The starting design was an antibody Fv, a heavy and a light variable domain, set against an acylphosphatase from Rhodospirillales. Every structure and binding outcome described here was predicted by computer, and nothing was measured.

Target sequence: MTVLERTTYRVRVTGRVQGVCFRDWTKNQACRLQISGWVRNRRDGSVEALISGSPEKIQEMLNVFEVGPSAANVTSIRLKSCGPPLDRGFKQLVTA

Starting design: VH: QVQLQQSGPGLVKPSGTLSLTCAVSGADDEYRFYDSWVRQSPGRGLEWIGGILRGENTAYSPSLKSRVTMSVDQPKNQFSLHLTSVTAADTAVYYCARKTIGAEYWGQGTLVTVSS VL: DIQLTQSPSSLSVSVGDRVTITCRASQAINDFLAWYQQKPGKAPKLLLYAVDLLASGVPSRFSGSGSGTDFTLTISSLQPEDFATYYCQHYNYLSFFGGGTKVEIK

Co-folded model of the target and the binder:
Amino acid sequence: MTVLERTTYRVRVTGRVQGVCFRDWTKNQACRLQISGWVRNRRDGSVEALISGSPEKIQEMLNVFEVGPSAANVTSIRLKSCGPPLDRGFKQLVTA
Amino acid sequence: QVQLQQSGPGLVKPSGTLSLTCAVSGADDEYRFYDSWVRQSPGRGLEWIGGILRGENTAYSPSLKSRVTMSVDQPKNQFSLHLTSVTAADTAVYYCARKTIGAEYWGQGTLVTVSS
Amino acid sequence: DIQLTQSPSSLSVSVGDRVTITCRASQAINDFLAWYQQKPGKAPKLLLYAVDLLASGVPSRFSGSGSGTDFTLTISSLQPEDFATYYCQHYNYLSFFGGGTKVEIK
């Protein structure tokens, strides 16, 4: 019996990433890629996300984060491995 | 500045194991990075062997995955390639690379010859 | 598996020429398409990623376009340092390279 592999990262995206519909765009990408987790703005101007899904879908998600929505300018991405989200689906959280 | 330095033997006997190591210096390990091995031969051009996302998630070329492993020594900021059961078809220049946003850094290349 | 077919396999050109190289994928791919330049005895150098984004330090005479199965690298006015072999790459969980295009002096 095979257990499906899942990969979960805490992600911090830096650059011109707030005020450019980044969170809505992220939710749309996560839904398309069947990724669970959340996204929120941070007071330091970055965007933070938790992304959980198959290794292939996570790689694709990170590839799209490298570009962002058309109005964004992504300059760095930081990753930290972590446990999966408690809830299914993908949510937008309040600014922290 | 980020630099990749390759090491490992350039001559391997048939049926043996090819082993190479790539040492990364000058990098900030908190950022997203993707480490890979690529080889190049006159008859086959550039061929991706495999990659590791931030030292954790690996993927291997379907044509090589039964014979290849990659490993990471995070304290030394090194990653390695092991290719088993080699034949003359594995003779190539082997490169390591690290990708970040908008940049990619390459090792110097190592010619590995499979010969008795 | 995705196969990338580059054309032409080689071309002879002069300094100042506009150069166009194509890369065709065996099936539709996302915009995870990169271009590399390689000179003899050297490692490949990333030129473009995500179809049309310039890598750090790459001159603006290099540009990329395309979608789906057809992608193009353009050099608007060839310089002496641009004689090299060029490769396309589709990158995702797995990665694949094209066969290369050699750009040489006429």
């Amino acid at each position: 019996m095979t257990v499906l592999e899942r990969t979960t990262y805490r992600v911090r995206v830096t650059g011109r990433v707030q005020g450019v519909c980044f969170r809505d765009w992220t939710k749309n990408q996560a839904c398309r890629l069947q990724i669970s987790g959340w996204v929120r703005n941070r007071r330091d101007g970055s965007v933070e996300a938790l992304i959980s899904g198959s290794p292939e879908k996570i790689q694709e998600m990170l590839n799209v984060f490298e570009v962002g929505p058309s109005a964004a300018n992504v300059t760095s991405i930081r990753l930290k491995s972590c446990g999966p989200p408690l809830d299914r689906g993908f949510k937008q959280l309040v600014t922290a | 500045q980020v630099q990749l330095q390759q090491s490992g033997p350039g001559l391997v006997k048939p049926s043996g194991t090819l082993s190479l190591t790539c040492a990364v210096s000058g990098a900030d390990d908190e950022y997203r990075f993707y480490d890979s091995w690529v080889r190049q031969s006159p008859g086959r051009g550039l061929e991706w062997i495999g990659g590791i996302l931030r030292g954790e998630n690996t993927a291997y070329s379907p044509s090589l995955k039964s014979r290849v492993t990659m490993s990471v020594d995070q304290p030394k900021n090194q990653f390695s390639l092991h290719l088993t059961s080699v034949t003359a078809a594995d003779t190539a220049v082997y490169y390591c690379a690290r990708k970040t946003i908008g940049a990619e850094y390459w090792g110097q290349g190592t010619l590995v010859t499979v010969s008795s | 598996d995705i196969q990338l077919t580059q054309s032409p396999s080689s071309l002879s050109v002069s300094v100042g020429d506009r150069v166009t190289i194509t890369c065709r994928a065996s099936q539709a791919i996302n915009d995870f398409l990169a271009w590399y330049q390689q000179k003899p005895g050297k490692a490949p150098k990333l030129l473009l990623y995500a179809v049309d984004l310039l890598a750090s330090g790459v001159p603006s005479r290099f540009s990329g376009s395309g979608s789906g199965t057809d992608f193009t690298l353009t050099i608007s006015s060839l310089q002496p340092e641009d004689f090299a072999t060029y490769y396309c790459q589709h990158y995702n969980y797995l990665s694949f390279f094209g066969g290369g295009t050699k750009v040489e002096i006429k």

Binder residues carry H: or L: for the heavy or light chain, and target residues have no prefix. Numbering runs sequentially along each chain and follows no antibody scheme.

The Fv sat across a helix and its neighbouring strands. CDR-H1 lay along the strand from Ser76 to Leu79, where H:Glu30 formed a salt bridge with Arg78 and H:Arg32 paired its backbone with that of Ile77. CDR-H2 reached Tyr9, Leu62, Leu79 and Ser81, while H:Ile101 of CDR-H3 rested on Glu66, Ser76 and Ile77. The light chain covered the helix from Pro55 to Glu66.

Each candidate was made from the template, meaning the best design up to that point, and compared with it.

## Candidate 1: H:Leu53 and L:Phe32

With H:Leu53Trp and L:Phe32Glu, the modelled interface deteriorated sharply. No reliable pose emerged, and both edits were dropped. H:Leu53 had nestled against Tyr9 and Leu62, where tryptophan may be too bulky. L:Phe32 had covered Glu60, Asn63 and Val64, so glutamate would trade an aromatic surface for a negative charge beside another acid. Either edit could have been responsible.

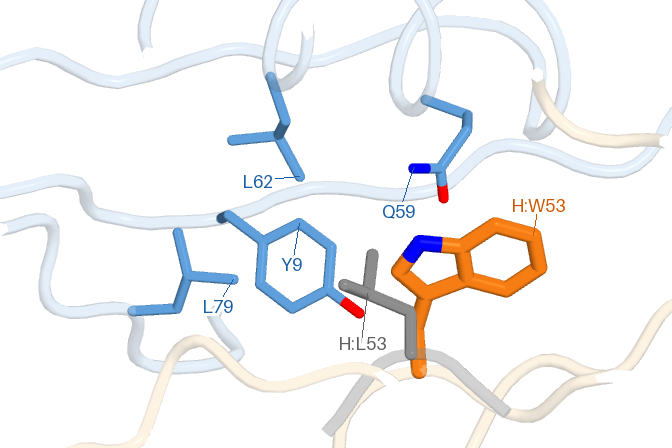
H:Leu53Trp laid onto the template's pose near Tyr9, Gln59, Leu62 and Leu79, with the old side chain in gray, the new one in orange and target residues in blue. Each close-up shows one of several predicted models, with close polar atoms joined by dashes; the discussion ignores those that don't recur across predictions.

## Candidate 2: H:Arg54

H:Arg54Asn improved the modelled interface by a wide margin and was carried forward. In CDR-H2, the arginine had leaned on Leu79 and hydrogen-bonded to its backbone. Asparagine kept the packing but lost the bond, so these contacts do not explain the gain. A short, neutral side chain may simply be easier to accommodate here than a long, charged one.

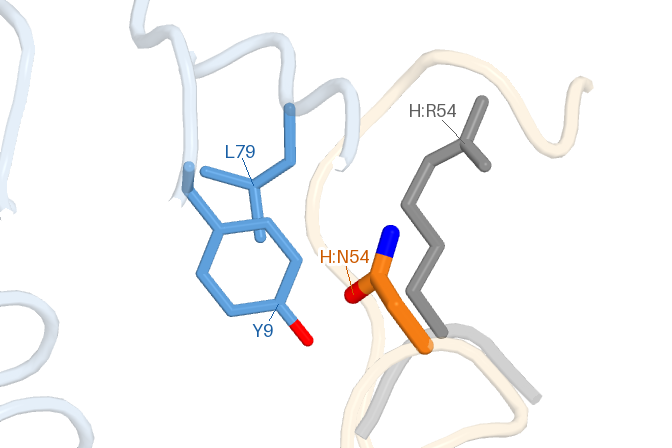
H:Arg54Asn beside target Tyr9 and Leu79.

## Candidate 3: H:Arg32

H:Arg32Phe left the modelled interface about the same, and the template stood. The arginine now touched Leu62, Ile77 and Leu79, with a hydrogen bond to Asn63 and a salt bridge to Glu66. Phenylalanine kept the nonpolar contacts and the backbone pairing with Ile77 but gave up both side-chain bonds, and H:Leu53 lost touch with Tyr9. A ring's fit among nonpolar residues may have offset those losses.

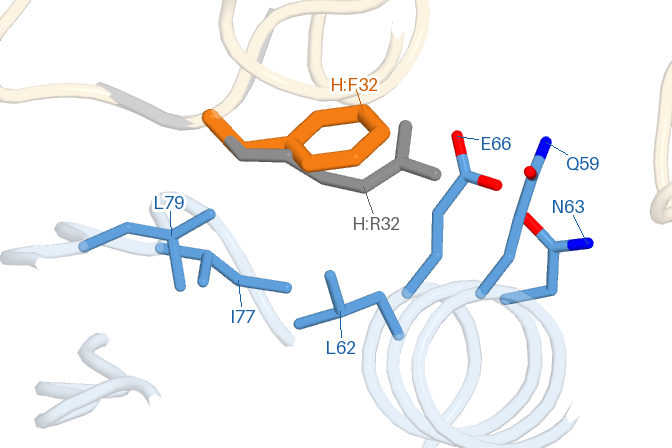
H:Arg32Phe among target Leu62, Asn63, Glu66, Ile77 and Leu79.

## Candidate 4: H:Tyr31 and L:Tyr91

Pairing H:Tyr31Trp with L:Tyr91Arg caused a large deterioration in the modelled interface, leaving no trustworthy pose. H:Tyr31 had lain on Ser76 and Arg78 and hydrogen-bonded to the latter, while L:Tyr91 had rested on Asn63. Tryptophan is larger and lacks the hydroxyl, and arginine could have placed a charge where it was hard to satisfy. Their effects cannot be separated, and neither was kept.

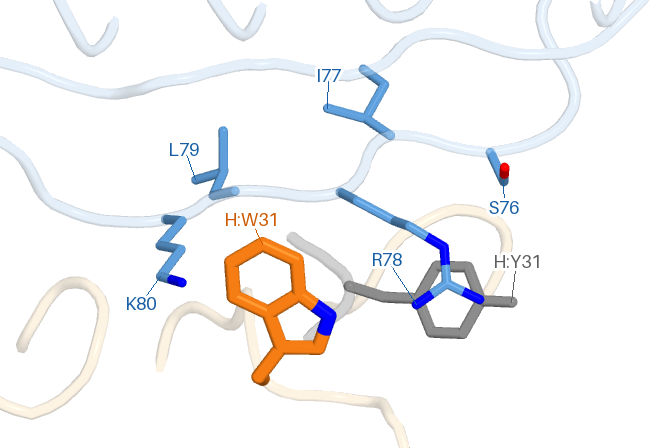
H:Tyr31Trp laid onto the template's pose along the target strand from Ser76 to Lys80.

## Candidate 5: CDR-H1 and L:Tyr93

This candidate combined H:Tyr31Trp, H:Arg32His, H:Tyr34Asp and L:Tyr93Glu. The modelled interface deteriorated badly, with no dependable pose, and the set was discarded. Besides altering two residues on the target strand, it removed the rings of H:Tyr34 from Gln59 and of L:Tyr93 from Pro55 and Glu56. Two new acids facing an already acidic helix may have been repelled. H:Tyr31Trp had now appeared in two poor candidates, though never alone.

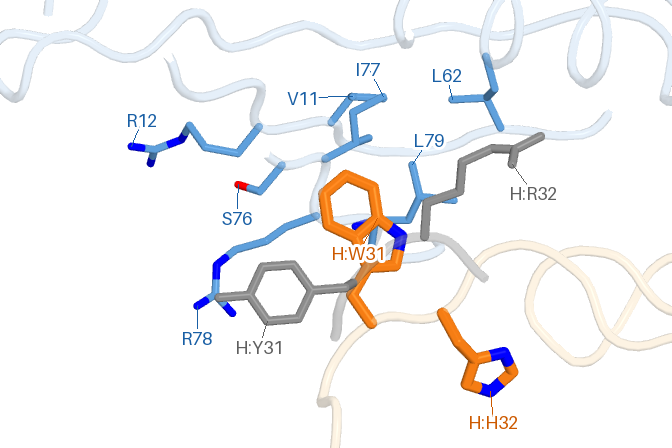
H:Tyr31Trp and H:Arg32His laid onto the template's pose near Leu62, Ser76, Ile77, Arg78 and Leu79.

## Candidate 6: H:Glu30

The modelled interface deteriorated steeply with H:Glu30Met, which was not kept. Glutamate had held Arg78 in a salt bridge and paired its backbone with Leu79, whereas methionine made no stable contact. The pose shifted, and the contacts of H:Arg32 with Leu62, H:Tyr34 with Gln59 and H:Glu56 with Tyr9 disappeared. Since this was a single edit, it suggests that the charge pair helps hold the whole Fv in place.

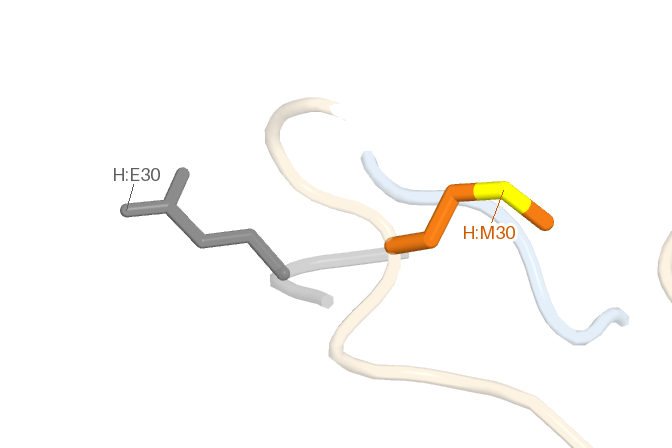
H:Glu30Met with the old binder laid onto the new pose, and no target residue close enough to be drawn.

## Candidate 7: H:Lys99 and L:Leu53

Together, H:Lys99Arg and L:Leu53Arg improved the modelled interface, and both entered the template. In CDR-L2, leucine had only grazed Val67, while the longer arginine packed against it. In CDR-H3, the lysine's salt bridge to Glu66 gave way to an arginine with no consistent contact, and H:Arg32 slipped off Leu62. The added reach toward Val67 and the extra positive charge near an acidic helix are plausible benefits, but neither edit was tested alone.

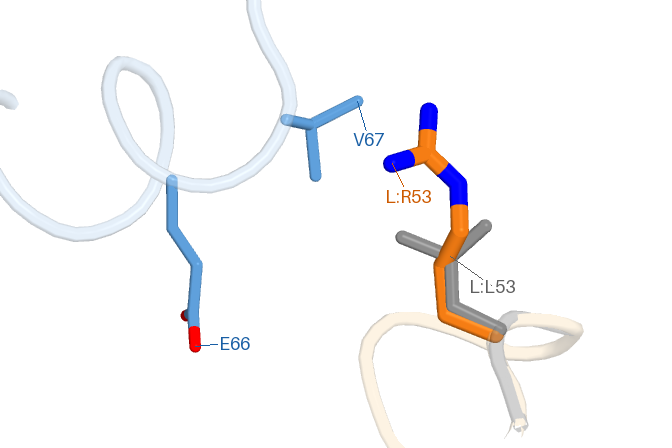
L:Leu53Arg next to target Glu66 and Val67.

## Candidate 8: H:Glu56

H:Glu56Arg made little difference to the modelled interface and was set aside. Glutamate had hydrogen-bonded to Tyr9, and arginine instead bonded to Ser81 and lay against it. Both partners are neutral and carry hydroxyls that can donate or accept a hydrogen bond, which may be why reversing the charge was tolerated.

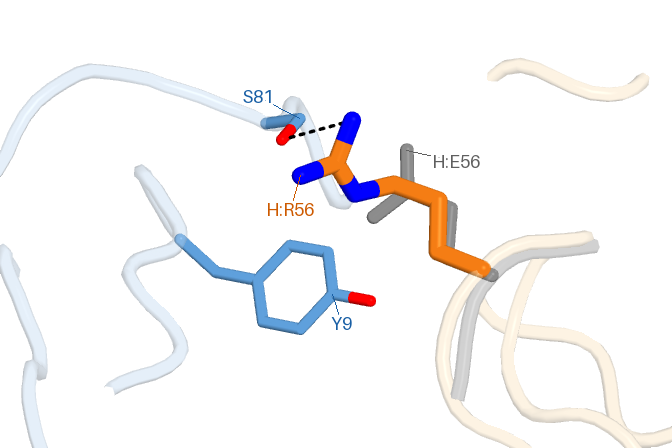
H:Glu56Arg with target Tyr9 and Ser81.

## Candidate 9: H:Arg32

Tried on the updated template, H:Arg32Phe again left the modelled interface essentially unchanged and was not adopted. The ring lost arginine's hydrogen bond to Asn63, added contact with Leu62 and retained Ile77 and Leu79, including the backbone pairing. Elsewhere, H:Asn54 met Tyr9 and H:Arg99 formed a salt bridge with Glu66. The gains and the loss apparently balanced.

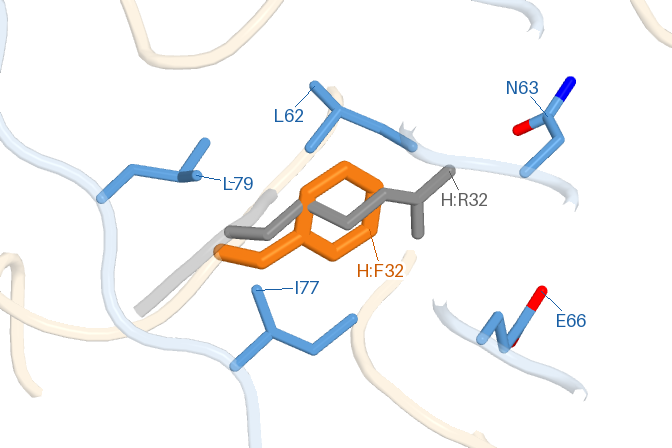
H:Arg32Phe surrounded by target Leu62, Asn63, Glu66, Ile77 and Leu79.

## Candidate 10: H:Tyr31 and H:Ala103

The modelled interface held level with H:Tyr31Leu and H:Ala103Thr, so the template stayed. Leucine still packed on Arg78 but lost tyrosine's hydrogen bond and its contact with Ser76. Neither residue at H:103 engaged the target. New links from H:Asp28 to Arg78, H:Glu56 to Ser81 and L:Asn92 to Asn63 may have compensated, and the tyrosine hydroxyl seemed dispensable.

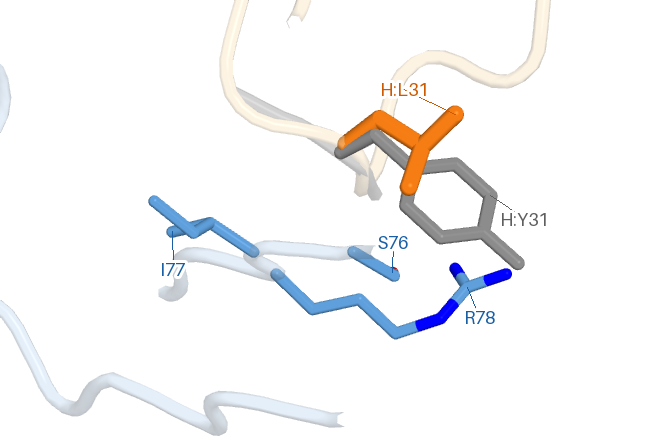
H:Tyr31Leu against target Ser76, Ile77 and Arg78.

## Candidate 11: CDR-H1, CDR-H3 and CDR-L3

H:Tyr31Arg, H:Ile101Arg, L:Asn92Gly and L:Tyr93Leu brought a severe deterioration of the modelled interface. No convincing pose was found, and all were dropped. Arginine at H:31 would face the like charge of Arg78, and at H:101 it replaced a compact nonpolar contact with Glu66, Ser76 and Ile77. Glycine may have loosened CDR-L3, where the L:Asn92 backbone had bonded to Gln59, and leucine removed the ring over Pro55 and Glu56. Any of these could have contributed.

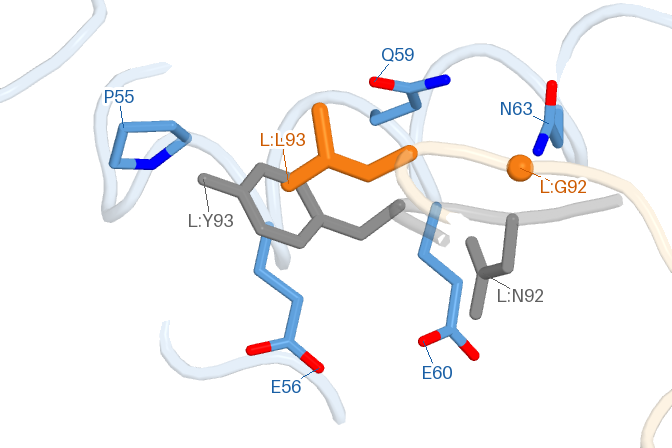
L:Tyr93Leu and L:Asn92Gly laid onto the template's pose beside Pro55, Glu56, Gln59, Glu60 and Asn63.

## Candidate 12: Polar side chains on both chains

The edits here were H:Glu30Gln, H:Asn57Leu, L:Arg53Phe and L:Tyr91Phe. The modelled interface deteriorated greatly, with no credible pose, and none was retained. Glutamine cannot form the salt bridge with Arg78, echoing the loss in candidate 6. Leucine cannot reproduce the side-chain hydrogen bonding available to H:Asn57, which had bonded to Thr7 and Tyr9. The phenylalanines also altered the residues touching Val67 and Asn63, so no single cause can be assigned.

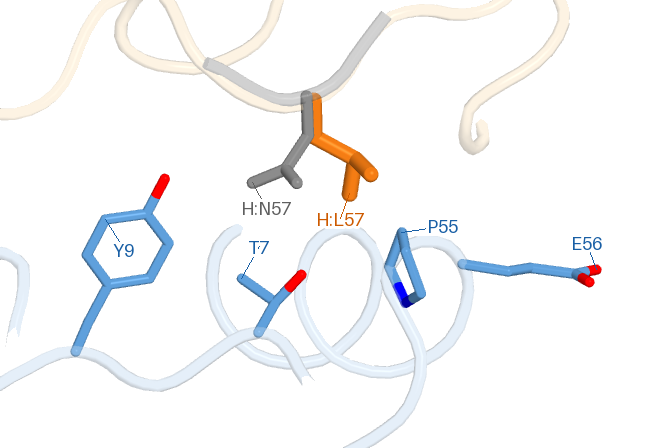
H:Asn57Leu laid onto the template's pose near Thr7, Tyr9, Pro55 and Glu56.

## Candidate 13: L:Asn92

L:Asn92Asp neither improved nor worsened the modelled interface appreciably, and it was left out. The backbone hydrogen bond to Gln59 was lost, and the new negative charge sat close to Glu60. That looks unfavorable, and the contacts do not show why it cost so little.

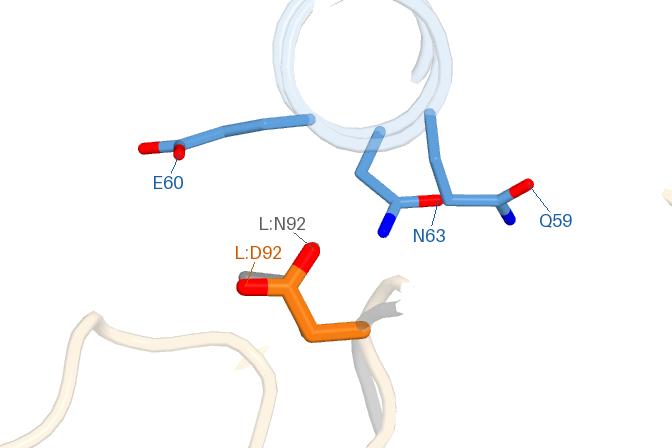
L:Asn92Asp near target Gln59, Glu60 and Asn63.

## Candidate 14: Four leucines

With H:Tyr31Leu, H:Arg32Leu, H:Ile101Leu and L:Arg53Leu, the modelled interface stayed much as it was, as did the template. H:Leu32 packed on Leu62, Glu66, Ile77 and Leu79 and kept the backbone pairing. H:Leu101 exchanged Ile77 for Val74 and Thr75, while H:Asp28 bridged to Arg78 and L:Asn92 bonded to Asn63. Against this, the bonds from H:31 to Arg78 and H:32 to Asn63 vanished, and L:Leu53 only brushed Val67. Broader packing in one area may have been cancelled by thinner contact in others.

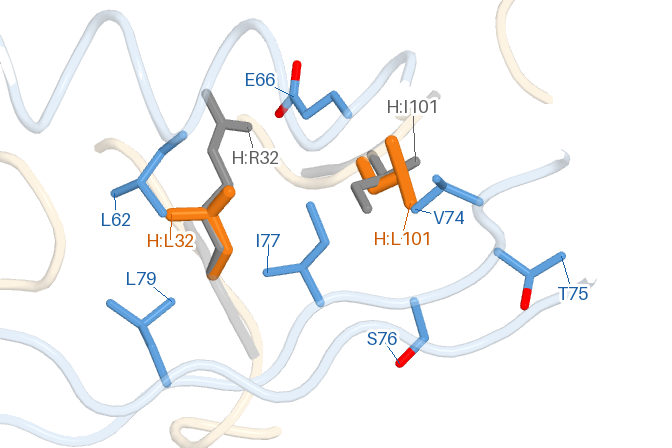
H:Arg32Leu and H:Ile101Leu with target Leu62, Glu66, Val74 to Ile77 and Leu79.

## Candidate 15: H:Thr100

H:Thr100Ile produced no real change in the modelled interface and was not carried forward. Threonine had made only glancing contact with Glu66, and isoleucine made none that persisted. The added nonpolar bulk probably had no target surface to cover.

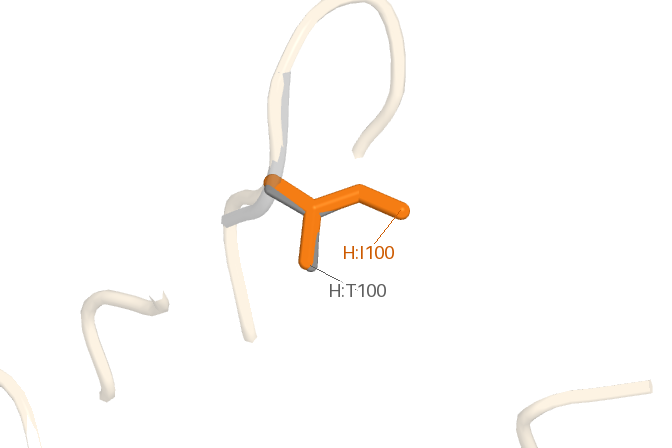
H:Thr100Ile, with no target residue near enough to be drawn.

## Candidate 16: CDR-H1, CDR-H3 and CDR-L2

H:Arg32Phe, H:Tyr34Ile, H:Ile101Leu and L:Asp52Asn improved the modelled interface, and all four were kept. H:Phe32 gave up the bond to Asn63 but packed on Leu62, Glu66, Ile77 and Leu79, with its backbone pairing intact. H:Leu101 left Ile77 and spread over Glu66, Val74, Thr75 and Ser76. H:Ile34 scarcely reached Gln59, where tyrosine had packed, and L:52 stayed off the target while shedding a negative charge. L:Asn30 gained a hydrogen bond to Glu60, and L:Asn92 one to Asn63.

H:Arg32Phe had twice been neutral alone, and H:Ile101Leu had belonged to a neutral set. The two may fill the space between helix and strand well together, but the credit belongs to the whole combination.

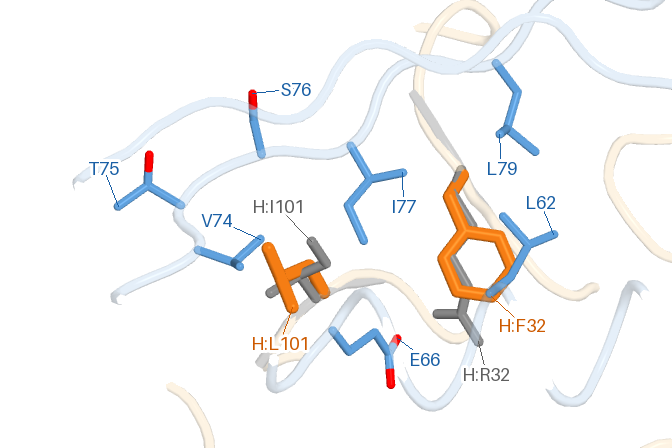
H:Arg32Phe and H:Ile101Leu against target Leu62, Glu66, Val74 to Ile77 and Leu79.

## What this target wants from a binder

Candidate 16 was the best design overall, with a confidently predicted interface that was greatly improved over the start. It carried H:Arg32Phe, H:Tyr34Ile, H:Arg54Asn, H:Lys99Arg, H:Ile101Leu, L:Asp52Asn and L:Leu53Arg.

Final design: VH: QVQLQQSGPGLVKPSGTLSLTCAVSGADDEYFFIDSWVRQSPGRGLEWIGGILNGENTAYSPSLKSRVTMSVDQPKNQFSLHLTSVTAADTAVYYCARRTLGAEYWGQGTLVTVSS VL: DIQLTQSPSSLSVSVGDRVTITCRASQAINDFLAWYQQKPGKAPKLLLYAVNRLASGVPSRFSGSGSGTDFTLTISSLQPEDFATYYCQHYNYLSFFGGGTKVEIK

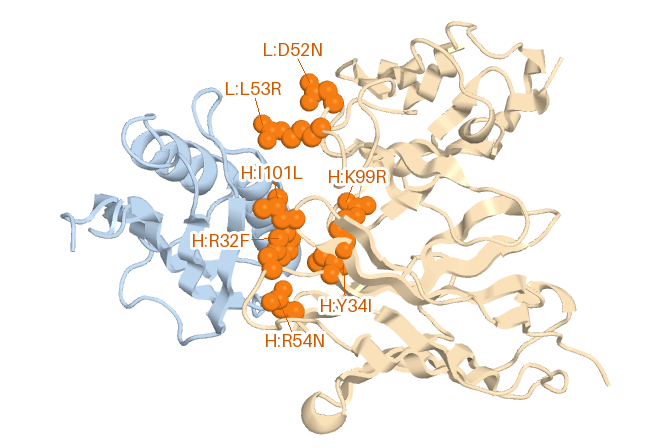
The whole final complex, with the target in pale blue, the binder in pale orange and side chains that differ from the start as orange spheres.

Along the strand, the predictions favor an acid at H:30 facing Arg78, with the CDR-H1 backbone paired to Ile77 and Leu79. Tyrosine or leucine at H:31 can cover Arg78. The patch formed by Leu62, Ile77 and Leu79 accepts arginine, leucine or phenylalanine at H:32, and the best model had phenylalanine there with leucine at H:101.

In CDR-H2, they favor asparagine over arginine at H:54 beside Leu79, the clearest gain from a single edit. The best model also kept leucine at H:53 on Tyr9 and Leu62, and asparagine at H:57 bonded to Thr7 and Tyr9. H:56 tolerated either charge.

Over the helix, the favored design retained aromatic rings at L:32, L:91 and L:93, asparagines bonded to Glu60 and Asn63, and an arginine at L:53 reaching Val67, although their individual worth is uncertain.

Above all, the predictions argue against removing the acid at H:30. More tentatively, since these edits came in groups, they disfavor tryptophan at H:31 or H:53, arginine at H:31 or H:101, and charged replacements for the rings that cover the helix.